# Variants of a minibinder against a bacterial PilZ domain-containing protein

Target, a bacterial PilZ domain-containing protein: MKVQLQQQSMRLRVDEEELAGLLAGESVENLTRFGGSGGWGVALSLHAGDQAVLLDGGTFCRLVLPRQAVELLAGRLPCRDGLGFGIALDDDSMLQLQFDVDVRDSMRQRGPQRRSEPAPE

Starting binder: SPQFQRNIREFRRGLQEFEERLEALEANPEEVTEEQLFDLFDFFMAILKGAVKNFLGSENEEVKDLVEEEHRLFERFEKFYHKVKALQ

Modelled complex:
């Protein structure tokens, strides 16, 4: 999983193999070590609810996304667009979260044909 | 099928155990550690992984009820997690 951070913005990108694991109920991780005892990580999982959830363990973030939203995204791959979530934090700030699937990997796995655009909610 | 019914009972038992462990932590929020919270979270994710493996896409009413209970228990866990973090 690739993770991009820019201030109050986090972007998560998975490939098709990682997406398949995520949909099968597994977690997907990115762990970065800084030497000594230092490090930082993100773990991504799905749940049955309709909200993105952040459980912060200091140096290891746990993010839990709505399964249904990820299933709908998976059904329209290959797609450049992903899912956007706003997570309200305990200090009244917001974390902006973007989740997407690598479009090149989706095209390799599924071919270039697109599904119809999903209906709006 | 007998296997499907065993899988339902296992799913129900897992959620009951999760709820019991959560209730035990809720009794003393000031003494709850992050390790205990993440151990309980990992247990929940193992239940959820098993439920996905056995029941994804099922229209069975008992399964739908258990999935809804799973959702409510996770919301309760999330609220409790943030309550504990606010105390620390």
């Amino acid at each position: 999983m690739k993770v991009q951070l820019q201030q109050q913005s986090m972007r998560l990108r998975v490939d098709e193999e990682e997406l398949a694991g995520l949909l099968a109920g597994e977690s997907v991780e990115n762990l970065t070590r800084f030497g000594g005892s230092g490090g930082w990580g993100v773990a991504l999982s799905l749940h049955a609810g309709d909200q993105a959830v952040l459980l912060d363990g200091g140096t290891f973030c746990r993010l839990v996304l709505p399964r249904q939203a990820v299933e709908l995204l998976a059904g329209r791959l290959p797609c450049r667009d992903g899912l956007g979530f706003g997570i309200a934090l305990d200090d009244d700030s917001m974390l902006q979260l973007q989740f997407d699937v690598d479009v090149r990997d989706s095209m390799r796995q599924r071919g270039p044909q697109r599904r119809s655009e999903p209906a709006p909610e | 099928s007998p296997q499907f019914q065993r899988n339902i009972r296992e799913f129900r038992r897992g959620l009951q155990e999760f709820e019991e462990r959560l209730e035990a932590l809720e009794a003393n929020p000031e003494e709850v550690t992050e390790e205990q919270l993440f151990d309980l979270f990992d247990f929940f994710m193992a239940i959820l992984k098993g439920a996905v493996k056995n029941f994804l896409g099922s229209e069975n009413e008992e399964v739908k009820d258990l999935v809804e209970e799973e959702h409510r228990l996770f919301e309760r866990f999330e609220k409790f997690y943030h309550k504990v973090k606010a105390l620390q």

All structures and outcomes described here are computed predictions, not experimental measurements.

## 1. p.Leu48Tyr

In the model, p.Leu48Tyr renders the binder stickier toward the target. Leu48, on binder helix 2, rests against target His47. Tyrosine keeps that contact, reaches target Gly25 and Leu46, and hydrogen-bonds to Arg67. A larger ring with a polar tip seems to suit the site. This variant becomes the working design.

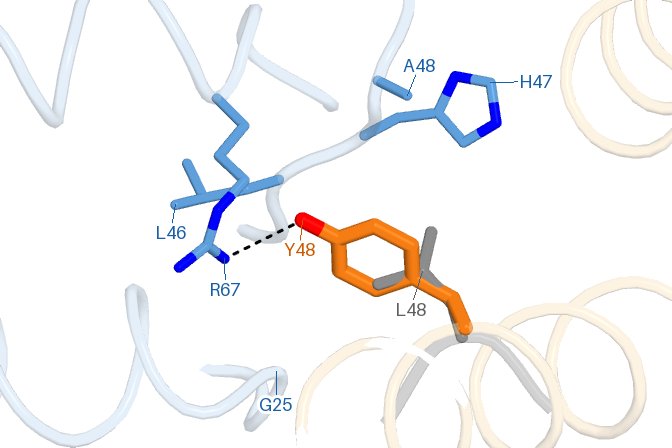
p.Leu48Tyr, with the old side chain in gray, the new one in orange, and target Gly25, Leu46, His47, Ala48 and Arg67 in blue. Each close-up shows one of several predicted models, with close polar atoms joined by dashes; the discussion ignores those that don't recur across predictions.

## 2. p.Glu78Val

According to the prediction, p.Glu78Val makes the binder better at holding the target. Both side chains at this helix 3 position meet target Val53, but valine probably matches that nonpolar partner better than a carboxylate does. Contacts also shift elsewhere: for example, binder Asp42 gains a salt bridge with target Arg62, while binder Phe74 leaves Val53. The mutation is carried forward.

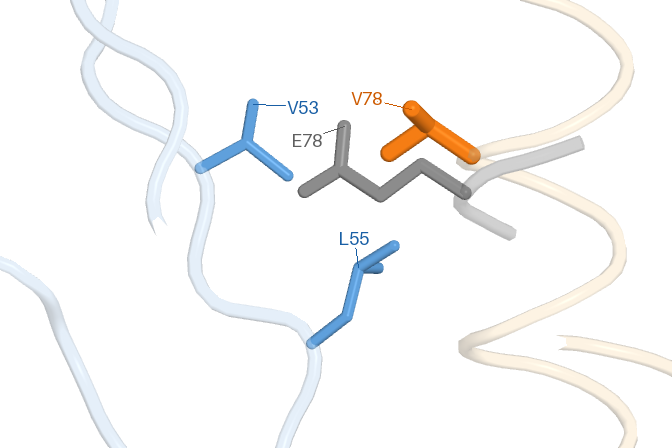
p.Glu78Val beside target Val53 and Leu55.

## 3. p.Phe74Ser

In our computational screen, p.Phe74Ser is predicted to weaken binding greatly. Phe74, on binder helix 3, lies against target His47 and Val64. Serine hydrogen-bonds to His47 but loses Val64, and the new bond apparently cannot replace the ring's packing. The working design keeps Phe74.

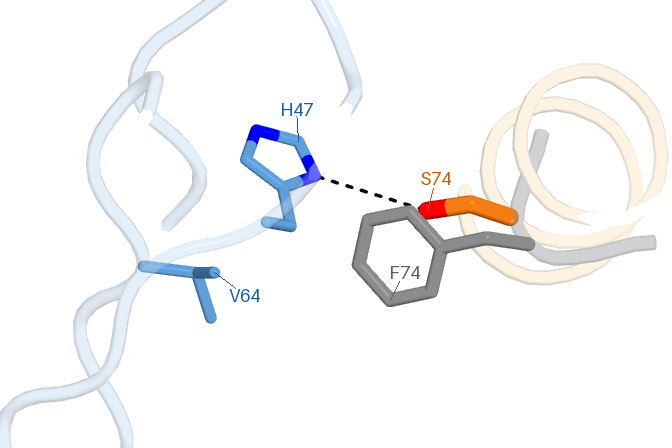
p.Phe74Ser with target His47 and Val64.

## 4. p.Lys85Leu

With p.Lys85Leu, the modelled complex seems far more loosely bound. Lys85, on binder helix 3, only grazes target Asp56, and the leucine variant cannot be placed reliably on the target. Losing a positive charge near that aspartate may matter, but so faint a contact does not explain the size of the drop. Lys85 stays.

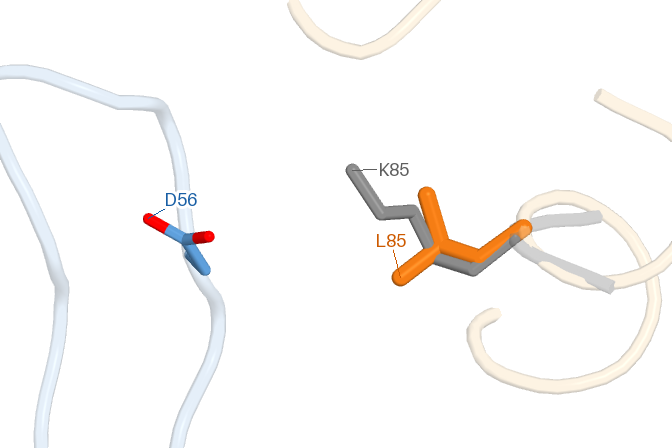
p.Lys85Leu laid onto the earlier design's pose, near target Asp56.

## 5. p.Phe41Arg

As modelled, p.Phe41Arg renders the binder much less sticky toward the target. Phe41, on binder helix 2, covers Leu55, Arg62 and Val64 on the target's strands. The variant has no dependable binding geometry. Plausibly, arginine both sacrifices hydrophobic packing and brings a like charge toward Arg62. The mutation is dropped.

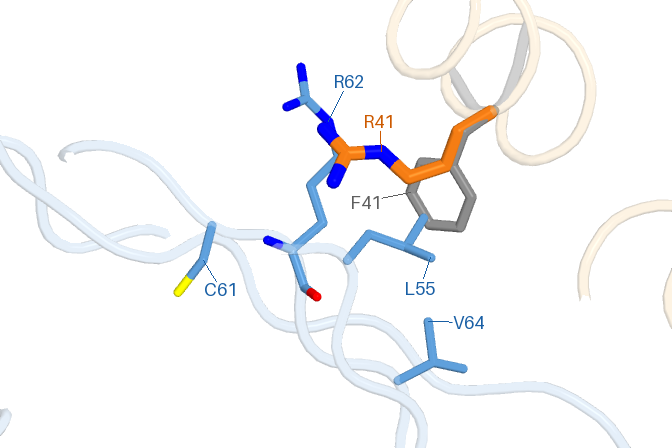
p.Phe41Arg laid onto the earlier design's pose, with target Leu55, Cys61, Arg62 and Val64.

## 6. p.Phe41Glu

The prediction is that p.Phe41Glu makes the binder worse at holding the target. Glutamate still touches target Leu55 and Arg62, forming a salt bridge with the latter, but gives up Val64. Binder Phe38 also loses Leu55 and Arg62. Charge pairing may explain why glutamate costs less than arginine, yet neither substitutes for the ring. Phe41 is retained.

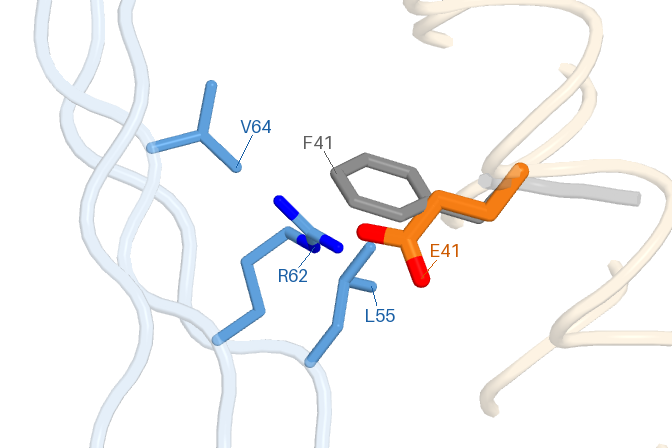
p.Phe41Glu with target Leu55, Arg62 and Val64.

## 7. p.Phe44Gln

Our screen predicts that p.Phe44Gln sharply weakens binding. Phe44, on binder helix 2, sits against target His47. With glutamine, the binder docks differently, and the new side chain merely brushes target Arg114. The aromatic contact may help hold the original arrangement. The working design is unchanged.

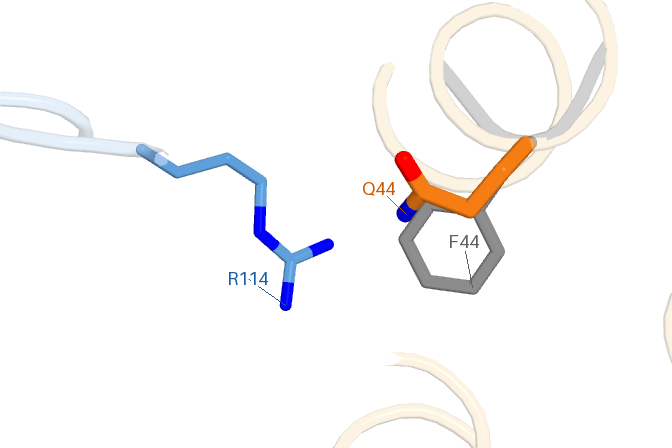
p.Phe44Gln near target Arg114, with the old binder laid onto the new pose.

## 8. p.Phe74Leu

With p.Phe74Leu, the predicted complex seems much more loosely bound. Leucine keeps target His47 but misses Val64. Binder Tyr48 and His71 lose target Gly25 and Ala48, respectively, although binder Lys49 gains a salt bridge with Glu26. Together with the serine result, this suggests that position 74 needs the ring's reach, and hydrophobicity alone is insufficient. Phe74 stays.

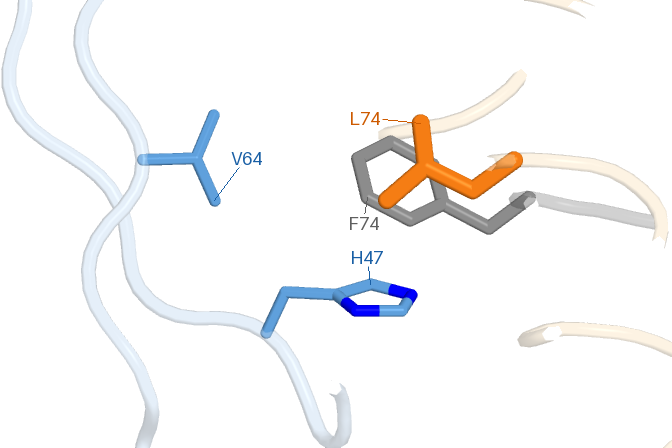
p.Phe74Leu beside target His47 and Val64.

## 9. p.Tyr81Phe

In the calculation, p.Tyr81Phe renders the binder stickier toward the target. Tyr81, on binder helix 3, contacts target Leu55 and hydrogen-bonds to the Asp56 backbone. Phenylalanine forfeits that bond and settles against both residues. The hydroxyl may not repay the cost of shedding its water. Elsewhere, binder Val52 regains target Arg67, while binder Asp42 loses its salt bridge. Phe81 joins the working design.

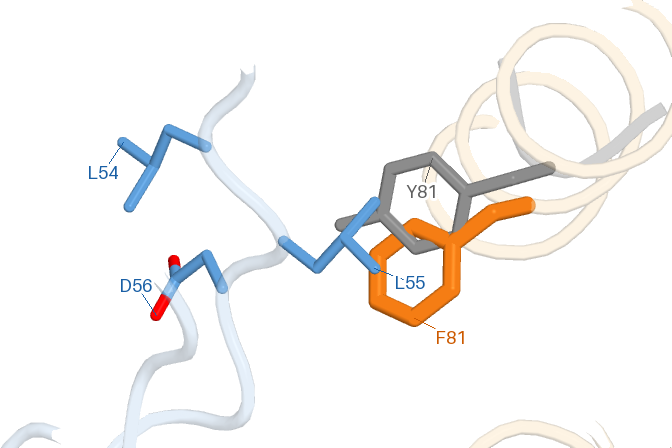
p.Tyr81Phe with target Leu54, Leu55 and Asp56.

## 10. p.His82Tyr

According to the prediction, p.His82Tyr makes the binder far worse at holding the target. His82, on binder helix 3, has only a glancing contact with target Leu54. The variant adopts another pose, in which tyrosine meets target Arg80, Val103 and Met107. The larger ring may fit the original arrangement poorly, though the contacts do not show why. His82 is kept.

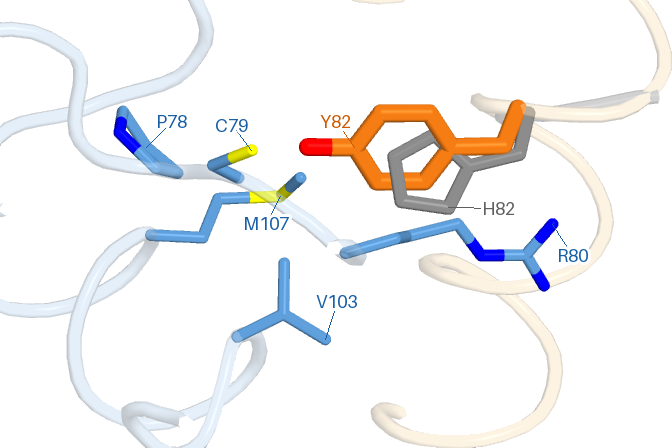
p.His82Tyr near target Arg80, Val103 and Met107, with the old binder laid onto the new pose.

## 11. p.Val67Lys

In our screen, p.Val67Lys is predicted to leave binding about the same. Val67, on binder helix 3, scarcely reaches target Ala48, and lysine finds no lasting partner, so little seems to be at stake. The working design retains valine.

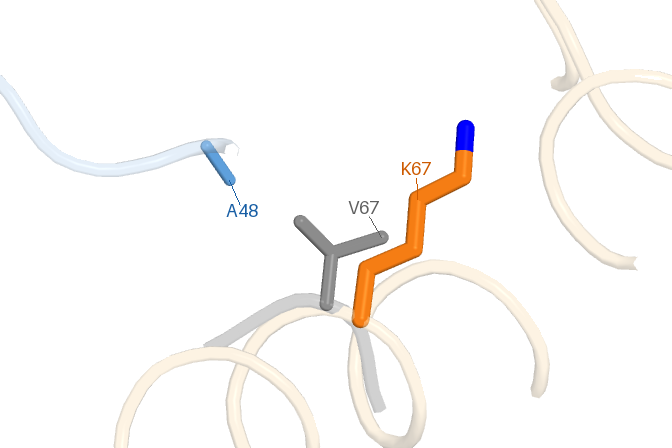
p.Val67Lys near target Ala48.

## 12. p.Phe77Leu

With p.Phe77Leu, the computed complex seems far more loosely bound. Phe77, on binder helix 3, just skims target Leu55. Leucine makes no persistent target contact, while binder Asp42 regains its salt bridge with target Arg62. These changes do not account for the large loss; perhaps the ring braces neighbouring binder side chains. Phe77 remains.

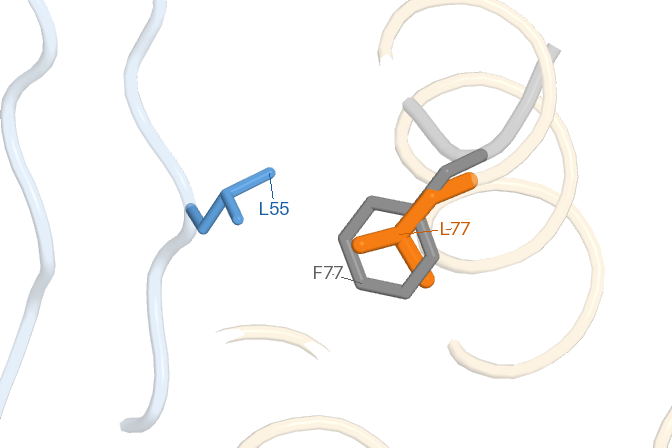
p.Phe77Leu near target Leu55.

## 13. p.Lys49Asp

In the model, p.Lys49Asp renders the binder far less sticky toward the target. Lys49, on binder helix 2, lies along target loop residues Gly25 and Glu26. Aspartate yields no trustworthy docking, plausibly because a short acidic side chain loses that packing and repels Glu26. The mutation is set aside.

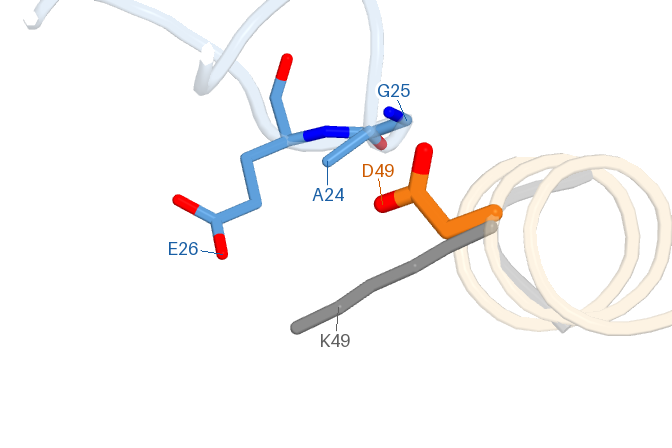
p.Lys49Asp laid onto the earlier design's pose, with target Ala24, Gly25 and Glu26.

## 14. p.His71Val

By the prediction, p.His71Val makes the binder better at holding the target. His71, on binder helix 3, contacts target Gly49, whereas valine meets both Ala48 and Gly49. A compact nonpolar group probably fits this loop more snugly, even though binder Glu75 now sits near the like charge of target Asp50. Val71 enters the working design.

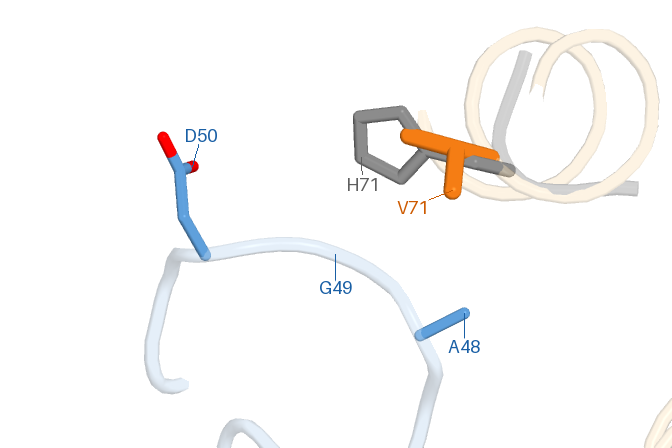
p.His71Val with target Ala48, Gly49 and Asp50.

## 15. p.Leu56Ala

Our screen predicts essentially unchanged binding for p.Leu56Ala. Leu56, in a binder loop, leans on target Arg67. Alanine has no consistent contact with the target, suggesting that this packing contributes little. The mutation is not carried forward.

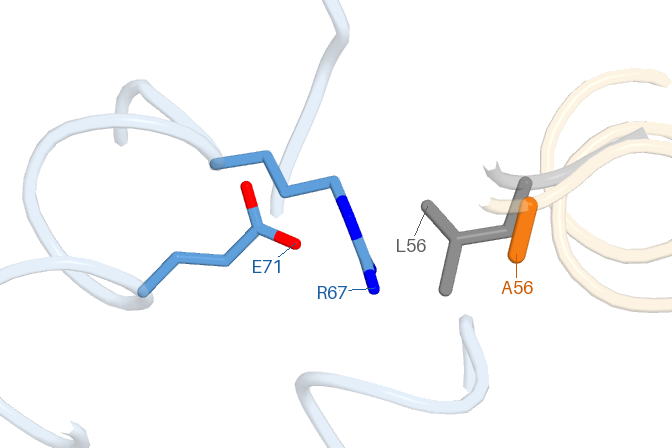
p.Leu56Ala near target Arg67 and Glu71.

## 16. p.Glu34Met

With p.Glu34Met, the modelled complex seems about as tightly bound as before. Glu34, on binder helix 2, rests on target Gly57, while methionine only brushes Asp56 and Gly57. Changes elsewhere may compensate: binder Phe74 picks up target Val53, and binder Lys85 forms a salt bridge with target Asp56. Glu34 stays.

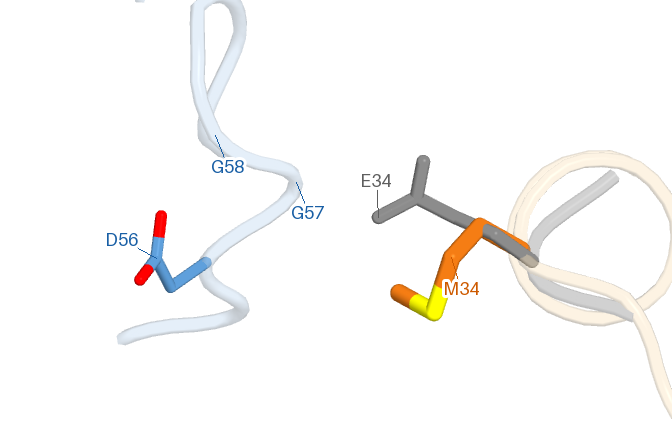
p.Glu34Met with target Asp56, Gly57 and Gly58.

## 17. p.Val67Ile

As computed, p.Val67Ile renders the binder hardly more or less sticky toward the target. Both side chains make only marginal contact with target Ala48. As with lysine, the result suggests a tolerant position at the interface's edge. The working design keeps Val67.

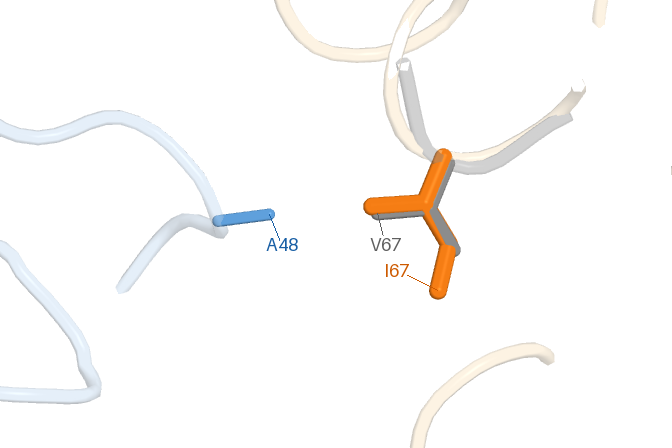
p.Val67Ile near target Ala48.

## The final design and what the target wants

The best design carries p.Leu48Tyr, p.His71Val, p.Glu78Val and p.Tyr81Phe. It is predicted to bind far better than the start, with a confidently modelled interface.

Final binder: SPQFQRNIREFRRGLQEFEERLEALEANPEEVTEEQLFDLFDFFMAIYKGAVKNFLGSENEEVKDLVEEEVRLFERFVKFFHKVKALQ

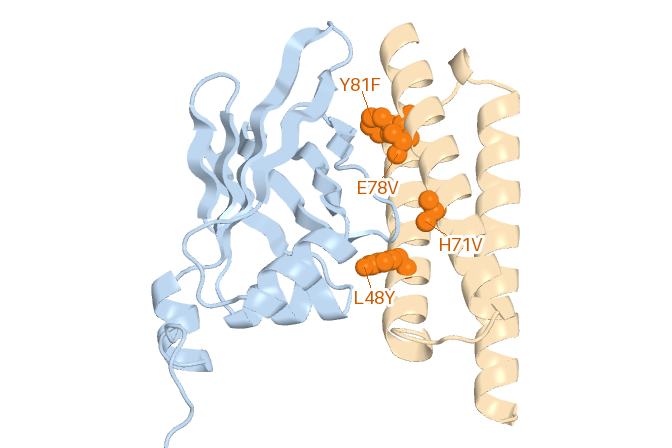
The final complex, with the target in pale blue, the binder in pale orange and the side chains that differ from the start as orange spheres.

The predictions favor a largely hydrophobic face on binder helices 2 and 3, laid across target His47, Val53, Leu55, Arg62 and Val64. Binder Phe41 and Phe74 appear central, since every replacement tried weakens predicted binding. Phe44 and Phe77 are also worth keeping, and Phe38 extends this face but is untested.

Around that core, the predictions favor valine at binder position 71 against target Ala48 and Gly49, valine at 78 against Val53, and phenylalanine at 81 against Leu55. Polar groups suit sites with a matching partner: binder Tyr48 hydrogen-bonds to target Arg67, binder Lys49 pairs with target Glu26, and binder Lys85 reaches the backbone of target Asp56.

Binder positions 34, 56 and 67 tolerate the substitutions tried. The predictions disfavor smaller or polar replacements for the tested phenylalanines, even when a hydrogen bond or salt bridge results, as well as aspartate at 49, tyrosine at 82 and leucine at 85.